An antibody Fv against an archaeal holo-ACP synthase

The surface this antibody covers is largely helical: a mix of charged and nonpolar side chains, with a short loop and the edge of a strand alongside. It belongs to an archaeal holo-ACP synthase, and our binder is an Fv made of a VH and a VL chain.

The target sequence is: MKIKNKIGIGADIVRVNRFEIVKNDKKFLNKVFSKKEIEYCRNKANAAERFAAKFAGKEAVMKAFSAFNKKMNLSDVEIINKNKSPKVIIKNLKGFNINLSLSHERDYAVAFALITKE

The starting design is: VH: DVQLQESGPSLVKPSQTLSLTCSVTGDSIGKTFWSWIRKFPGNRLEYMGYVYPYGETDYNPSLKSRISITRDTSKNQYYLDLNSVTTEDTATYYCANLADNYWGQGTLVTVSA VL: DIVLTQSPATLSVTPGNSVSLSCRASQSVSSSVHWYQQKSHESPRLLIKYASTRVSGIPSRFSGSGSGTDFTLSINSVETEDFGMYFCQQRKELPVTFGGGTKLEIK

The predicted pose of the binder on its target:
Amino acid sequence: MKIKNKIGIGADIVRVNRFEIVKNDKKFLNKVFSKKEIEYCRNKANAAERFAAKFAGKEAVMKAFSAFNKKMNLSDVEIINKNKSPKVIIKNLKGFNINLSLSHERDYAVAFALITKE
Amino acid sequence: DVQLQESGPSLVKPSQTLSLTCSVTGDSIGKTFWSWIRKFPGNRLEYMGYVYPYGETDYNPSLKSRISITRDTSKNQYYLDLNSVTTEDTATYYCANLADNYWGQGTLVTVSA
Amino acid sequence: DIVLTQSPATLSVTPGNSVSLSCRASQSVSSSVHWYQQKSHESPRLLIKYASTRVSGIPSRFSGSGSGTDFTLSINSVETEDFGMYFCQQRKELPVTFGGGTKLEIK
Repeated sequence: MKIKNKIGIGADIVRVNRFEIVKNDKKFLNKVFSKKEIEYCRNKANAAERFAAKFAGKEAVMKAFSAFNKKMNLSDVEIINKNKSPKVIIKNLKGFNINLSLSHERDYAVAFALITKE
Repeated sequence: DVQLQESGPSLVKPSQTLSLTCSVTGDSIGKTFWSWIRKFPGNRLEYMGYVYPYGETDYNPSLKSRISITRDTSKNQYYLDLNSVTTEDTATYYCANLADNYWGQGTLVTVSA
Repeated sequence: DIVLTQSPATLSVTPGNSVSLSCRASQSVSSSVHWYQQKSHESPRLLIKYASTRVSGIPSRFSGSGSGTDFTLSINSVETEDFGMYFCQQRKELPVTFGGGTKLEIK
């Protein structure tokens, strides 16, 4: 990769317990997460951790795009798992390489996003 | 260091609206969940509702028609309005972040003619 | 709503003795039970989260156990500062609900 273009970096950390209450709240979940994201998180033993990780990922991506003066809502950023790694989908967005790393443990989820213009 | 502080009147007449403010310092209210909880005489605790990160609310069904929780992120404050109060609404009112374990000091509101 | 029933309502104990406080849920709440202490004129203080995880800074004499519908808060060797009200809380389902409390008092 030739680094002569602007780079967007974003990070976020989320307490897992924030999602313990809302993981069963359809109104909140549908406002923030896609149906695919909900199905992925809900079907796992650690639902709150998985929701927290995707929420942190969405926030990190949004922060990284501020370097390019692009604003978006949490629901505009979809994070799906392909081959057990996160892939970011943003509808009607072209010309960017989006790299996302997620990590979580019992109490916290962490996300880092790096975005370059192609 | 996060701090929550309730403010508002200590005495409200029946049929009026009880209005309280929670002022938050040390954290932004826009990124997490903020709630109101009250403690009745006799030590019964009741969850009233909360406001979501994106500003929408969820209310205890027992209060649904009377309660409103709003926020002002520019002031870092969130608010409780409880309509049509009766003497049974006399309680100590707490603002709280249950997820992160922050509680205000509590404010006693008495509803009396 | 999920009803939490705490027993006993009052528990008299001599400092140095150990006690157990019970919380029973009307339906399974998995491990989504949290324990609070509240002394006169103070806000609730979280002791135990998720049935058994002690909050940082809480003395090791406090412990929690249980899952499903039956939960216990244990205090080994009660100290004078431990007297006050104890509440359980469930966060499994909305609305969040609290138990009626157990008053821990000096014998």

Every structure here is a model, and every effect on binding comes from a calculation, with no experiment behind it. Residues are numbered sequentially along each chain, without an antibody numbering scheme. Each variant is built on the best design so far, the incumbent, and compared with it.

1. We begin with VH A99L, and the variant's predicted engagement with the target fades. In CDR-H3, the alanine rests against target N17 and hydrogen bonds to it through the backbone. With leucine, the model cannot settle on a reliable arrangement of the complex, so we have no new contacts to read and no clear cause. The starting design remains the incumbent.

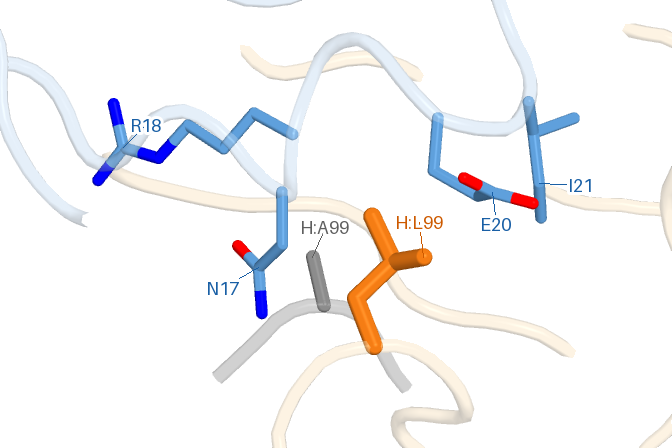
VH A99L beside target N17, R18, E20 and I21, with the old side chain in gray, the new one in orange and the target's residues in blue. These views use one predicted model apiece and draw its polar contacts as dashes; the text counts only contacts that most of the models share.

2. VL L94V raises a flag for a possible loss of predicted affinity. This CDR-L3 leucine lies against D25, in the target's loop, and the valine variant has no trustworthy placement. Valine is shorter and branches closer to the backbone, so it may fail to reach the loop. We keep the leucine.

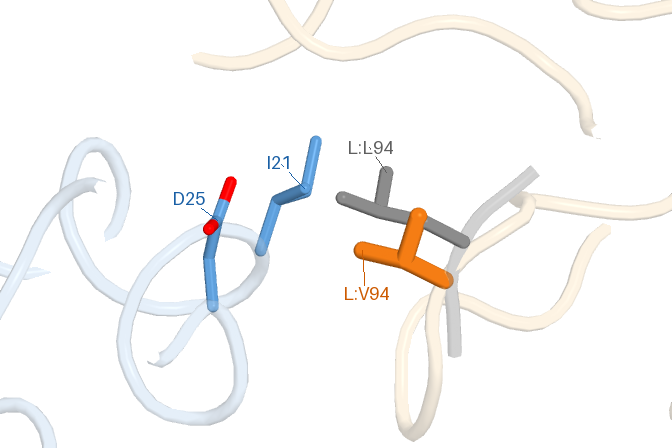
VL L94V with target I21 and D25.

3. The VL L94F variant shows improved binding in the prediction. Phenylalanine leans on target D25 just as leucine does, and the new contacts appear on the other chain: VH Y52 reaches target F19, while VH D58 settles against target D25 and K27. A broad ring may seat the whole Fv better on the loop, which would also fit the result with the smaller valine. This variant becomes the incumbent.

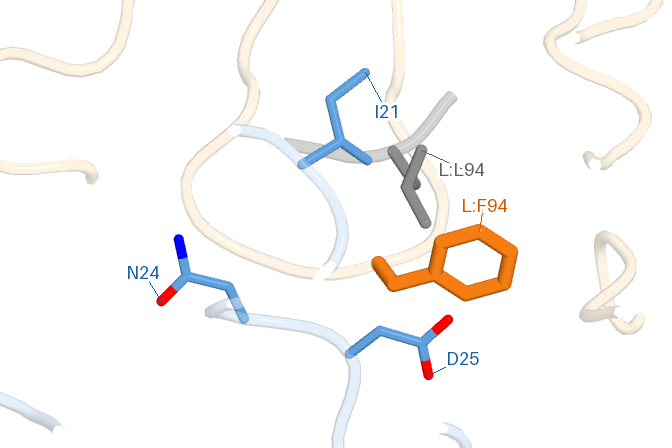
VL L94F with target I21, N24 and D25.

4. With VH Y50R, modelled engagement with the target falls sharply. The CDR-H2 tyrosine does two jobs, covering target V22 with its ring and hydrogen bonding to target D25. You might expect arginine to pair with that aspartate, but the model finds no convincing way to dock the variant. Presumably a flexible, charged chain is a poor replacement for a ring over a nonpolar patch. The tyrosine stays.

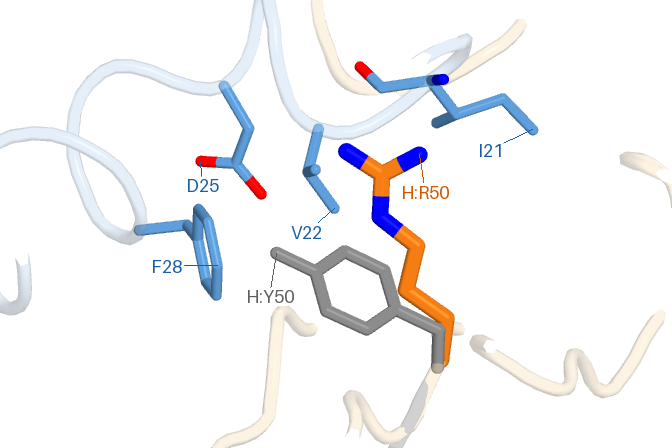
VH Y50R, superimposed on the earlier design's pose, with target I21, V22, D25 and F28.

5. Now we make VH K31R, VH Y52H and VL R91Q together, and the flag is for a possible drop in computed affinity. In CDR-H1, VH K31 has a backbone hydrogen bond to target R18; arginine instead forms a salt bridge with target D12, while sitting near the like charge of target K63. In CDR-H2, VH Y52 touches target F19, V22, F28 and F55, of which the smaller, more polar histidine keeps only F28. In CDR-L3, glutamine stays against target I21 but gives up the arginine's salt bridge with target E20.

Elsewhere, VH D100 gains a salt bridge with target R18, and VH E56 leaves target F28. The lost nonpolar contact is a plausible culprit, but we cannot separate the substitutions, and none is carried forward.

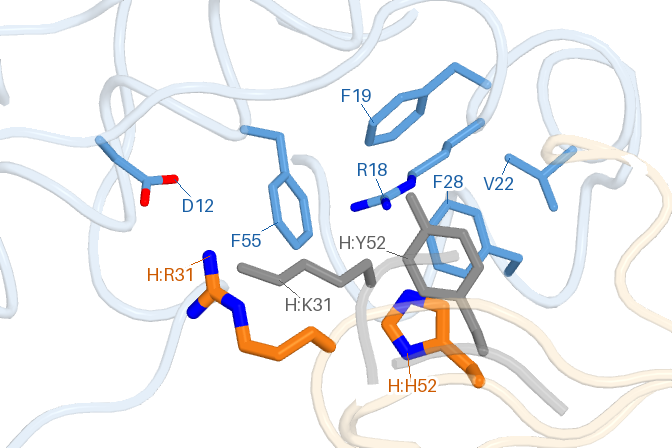
VH Y52H and VH K31R with target D12, R18, F19, V22, F28 and F55.

6. The VH Y52F variant shows greatly improved predicted binding. Phenylalanine retains the tyrosine's contacts with target F19, V22, F28 and F55, and adds target R18. Nearby, VH Y50 now reaches target F28 and VH E56 reaches target V32. All we remove is a hydroxyl, and burying a hydroxyl without a partner is costly. The likely reading is that this hydrophobic cluster prefers a wholly nonpolar ring, consistent with histidine's retreat from it. We have a new incumbent.

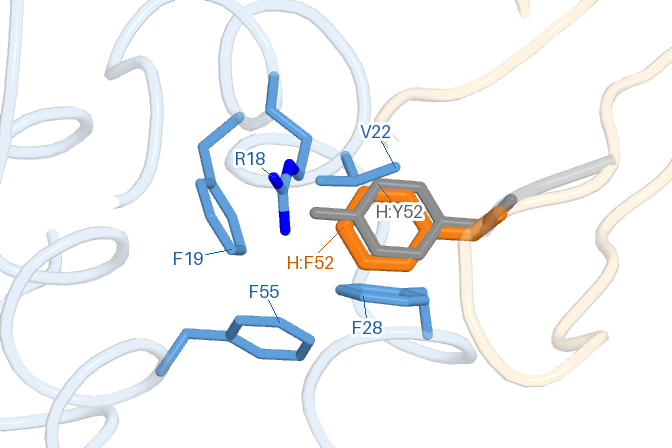
VH Y52F with target R18, F19, V22, F28 and F55.

7. With VH E56L, engagement with the target is expected to intensify. In the starting design this CDR-H2 glutamate forms salt bridges with target K27 and K31, but in the incumbent its partners are the nonpolar target F28 and V32. Leucine keeps F28 and lies against target K31, whose long hydrocarbon stem can suit a nonpolar neighbour. The gain probably comes from taking an unpaired charge off a greasy surface. The leucine is carried forward.

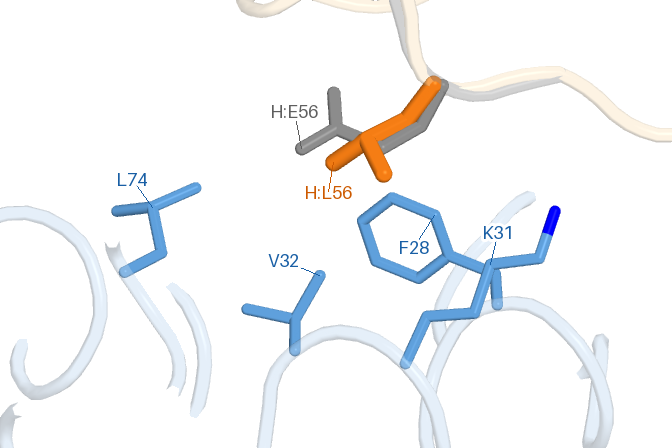
VH E56L with target F28, K31, V32 and L74.

8. On VL F94D, the flag is for a possible large loss of predicted affinity. The phenylalanine rests on target D25, and with aspartate the model offers no dependable binding position. We are removing the ring and bringing a negative charge toward another negative charge, and both could plausibly hurt. The incumbent keeps its phenylalanine.

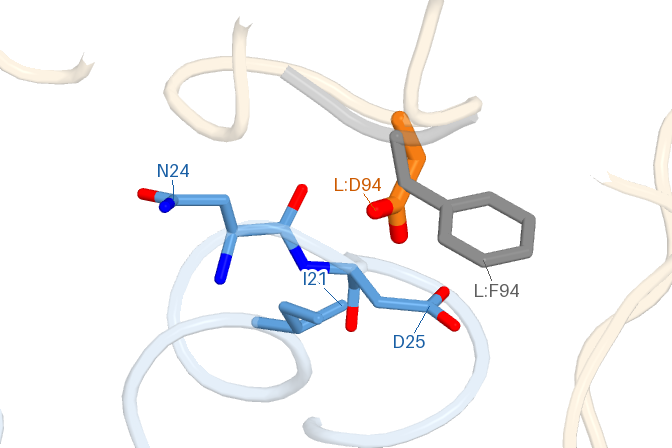
VL F94D, superimposed on the earlier design's pose, with target I21, N24 and D25.

9. The VH P53T variant shows essentially unchanged binding in the model. Neither proline nor threonine makes a lasting target contact from this spot in CDR-H2, but the neighbours shift. VH T32 gains a hydrogen bond to target R18, VH F33 trades target I21 for V22 and F28, and VH F52 lets go of target R18 and F19. The gains and losses appear to cancel, and the proline stays.

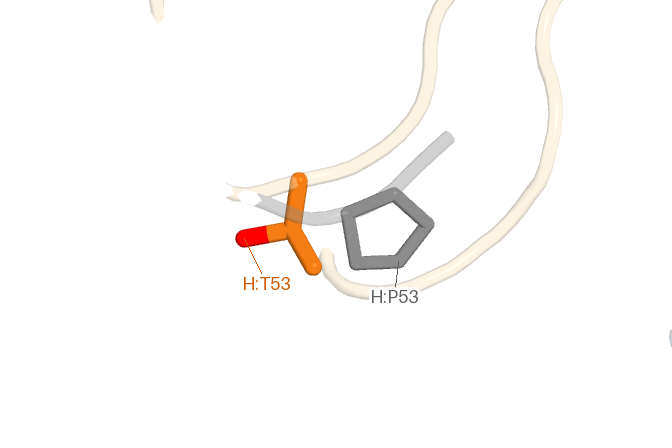
VH P53T, with no target residue close enough to be drawn.

10. We return to VH A99L, now on the current incumbent, and predicted engagement remains steady. Leucine loses the alanine's backbone hydrogen bond to target N17 but spreads over target N17, R18, E20 and I21. Among the shifts around it, VH F33 moves from target R18 to V22, and VL R91 lies less closely against target E20. The same substitution hurts the prediction for the starting design, so its effect seems to depend on the surrounding residues. It helps in neither setting, and we keep alanine.

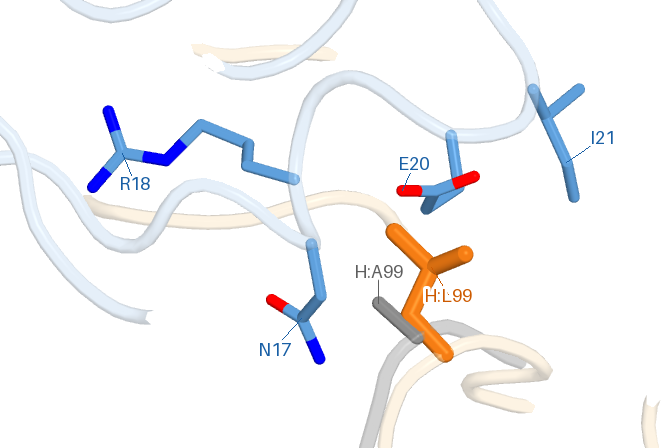
VH A99L with target N17, R18, E20 and I21.

11. VL R91S is flagged as possibly making no difference to computed affinity. The arginine lies along target E20 and I21, forms a salt bridge with E20, and hydrogen bonds through its backbone to target N24. Serine preserves only that backbone bond. Perhaps the salt bridge does little more than repay the cost of taking water away from its charges. This also cautions us against blaming VL R91Q for the fifth variant's result. The incumbent stands.

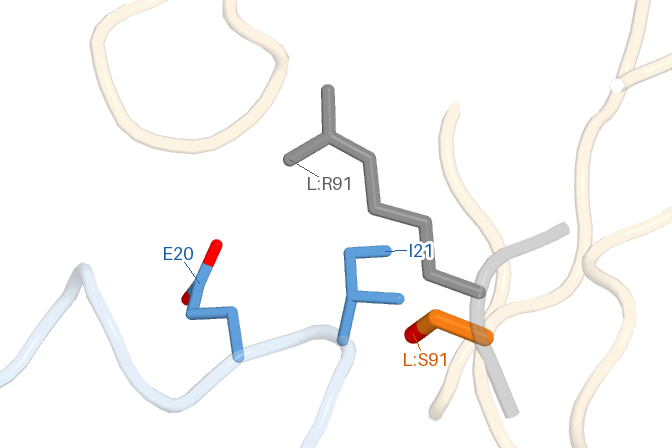
VL R91S with target E20 and I21.

12. The variant combining VH T32D, VH F33L and VL K92G shows better predicted binding. In CDR-H1, the threonine rests on target R18, which aspartate only grazes, and leucine keeps the phenylalanine's contact with target I21 while releasing R18. In CDR-L3, the lysine has a backbone hydrogen bond to target N24, whereas glycine hardly meets that residue.

Elsewhere, VL F94 gains target I21, VH A99 loses its backbone bond to target N17, and VH K64, in the framework, comes near the like charge of target K27. These changes are mostly losses, so the contacts do not explain the improvement well. No single substitution can take the credit, and all three enter the new incumbent.

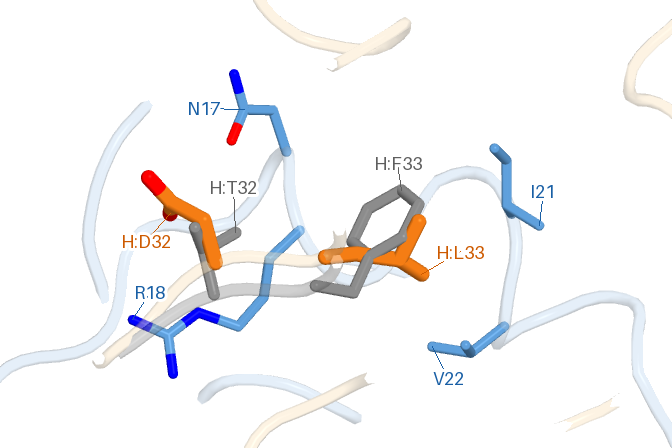
VH F33L and VH T32D with target N17, R18, I21 and V22.

13. With VH L98F, VL H34K and VL F94Y together, modelled engagement weakens. At VH 98, in CDR-H3, both side chains rest on target I21. In CDR-L1, the histidine just brushes target E20, and lysine finds no stable partner. At VL 94, tyrosine keeps the contacts with target I21 and D25 but loses a backbone-to-backbone hydrogen bond with target N24.

Around them, VH Y50 and VL R91 gain target I21, and VL R91 loosens against target E20. The lost bond, an unpaired lysine or crowding around target I21 could each contribute. We keep none of these substitutions.

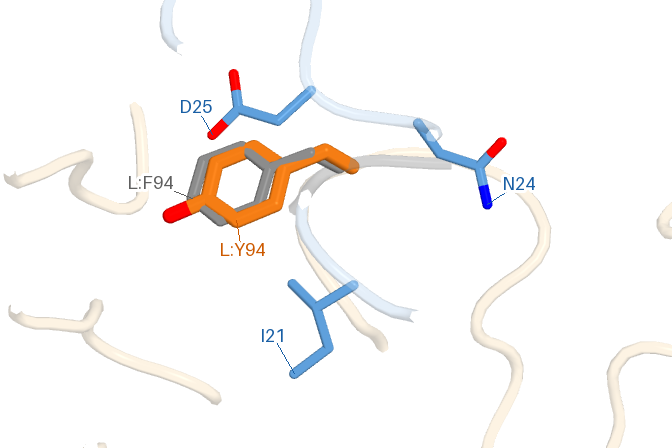
VL F94Y with target I21, N24 and D25.

14. For VH L56F, the flag is that predicted affinity may not move. Leucine here touches target F28, and phenylalanine extends to target K31, V32 and L74 as well, while VH Y50 loses its own contact with F28. One ring may simply be displacing another. Set beside the glutamate result, this suggests that being nonpolar matters more here than being large. Leucine stays.

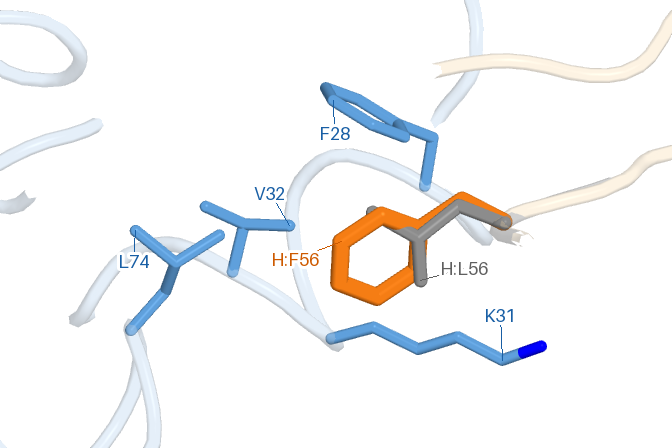
VH L56F with target F28, K31, V32 and L74.

15. The VL Y50E variant shows about the same computed binding as the incumbent. This CDR-L2 tyrosine lies against target E20 and hydrogen bonds to it; glutamate gives up both interactions and puts a like charge nearby. The contacts alone would suggest a penalty, so they do not account for the result. As with VL R91S, contact with target E20 appears to count for little. The tyrosine is retained.

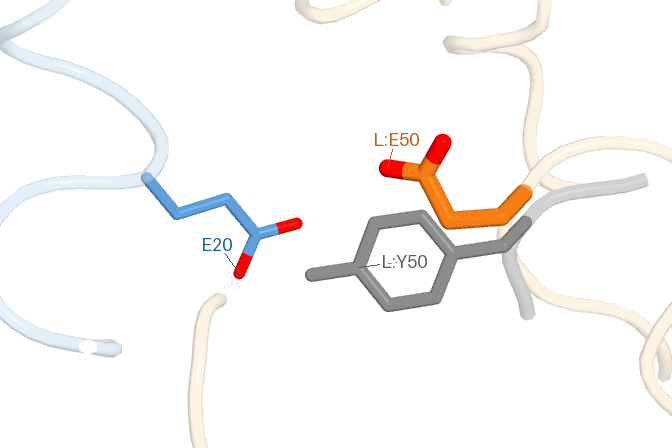
VL Y50E with target E20.

16. With VH K31A, engagement with the target is expected to hold steady. The lysine has a backbone hydrogen bond to target R18 and, in this incumbent, a salt bridge with target E59. Alanine keeps the backbone bond and loses the bridge, which suggests that this charge pair is dispensable too. The incumbent is unchanged.

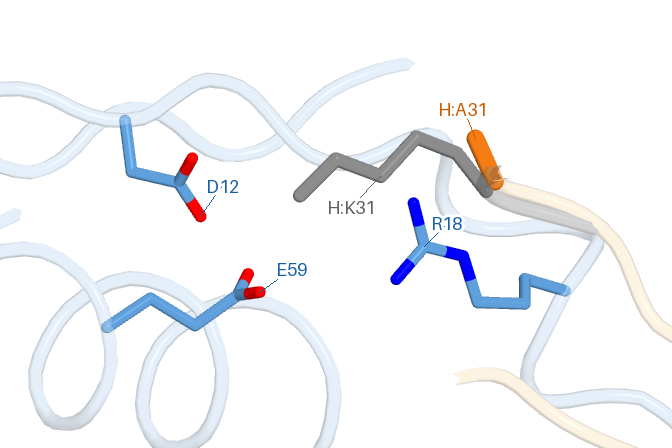
VH K31A with target D12, R18 and E59.

The best design overall is the twelfth variant, which carries VH T32D, F33L, Y52F and E56L along with VL K92G and L94F. It is predicted to bind far better than the starting design, and the model is confident about its interface.

Its sequences are: VH: DVQLQESGPSLVKPSQTLSLTCSVTGDSIGKDLWSWIRKFPGNRLEYMGYVFPYGLTDYNPSLKSRISITRDTSKNQYYLDLNSVTTEDTATYYCANLADNYWGQGTLVTVSA VL: DIVLTQSPATLSVTPGNSVSLSCRASQSVSSSVHWYQQKSHESPRLLIKYASTRVSGIPSRFSGSGSGTDFTLSINSVETEDFGMYFCQQRGEFPVTFGGGTKLEIK

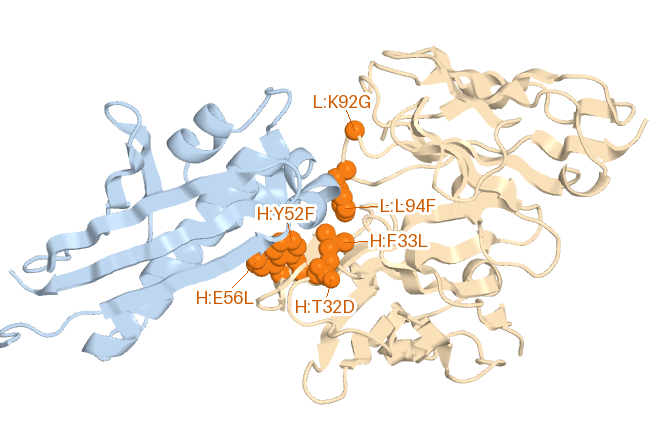
The whole final complex, with the target in pale blue, the binder in pale orange and the side chains that differ from the start as orange spheres.

So what does this target want from a binder? Above all, the predictions favor nonpolar cover for the cluster of target F19, V22, F28 and F55. That means phenylalanine at VH 52, a nonpolar side chain such as leucine or phenylalanine at VH 56, and tyrosine at VH 50, whose hydroxyl can bond to target D25. They also favor phenylalanine at VL 94, against target I21 and the D25 loop. VH L33, VH L98 and VL V96 gather around target I21, while VH Y54 reaches target F55, E59, M62 and L74 and VH D100 pairs with target R15, although no variant isolates their contributions.

The predictions argue against arginine at VH 50, an unpaired charge at VH 56, a polar group on the ring at VH 52, and a small or acidic side chain at VL 94. Extra bulk at VH 56 or VH 99 brings no computed gain, and the side-chain contacts of VH K31, VL Y50 and VL R91 can each be given up at little predicted cost. On this surface, the models reward well-placed nonpolar side chains more than they reward salt bridges or a longer list of contacts.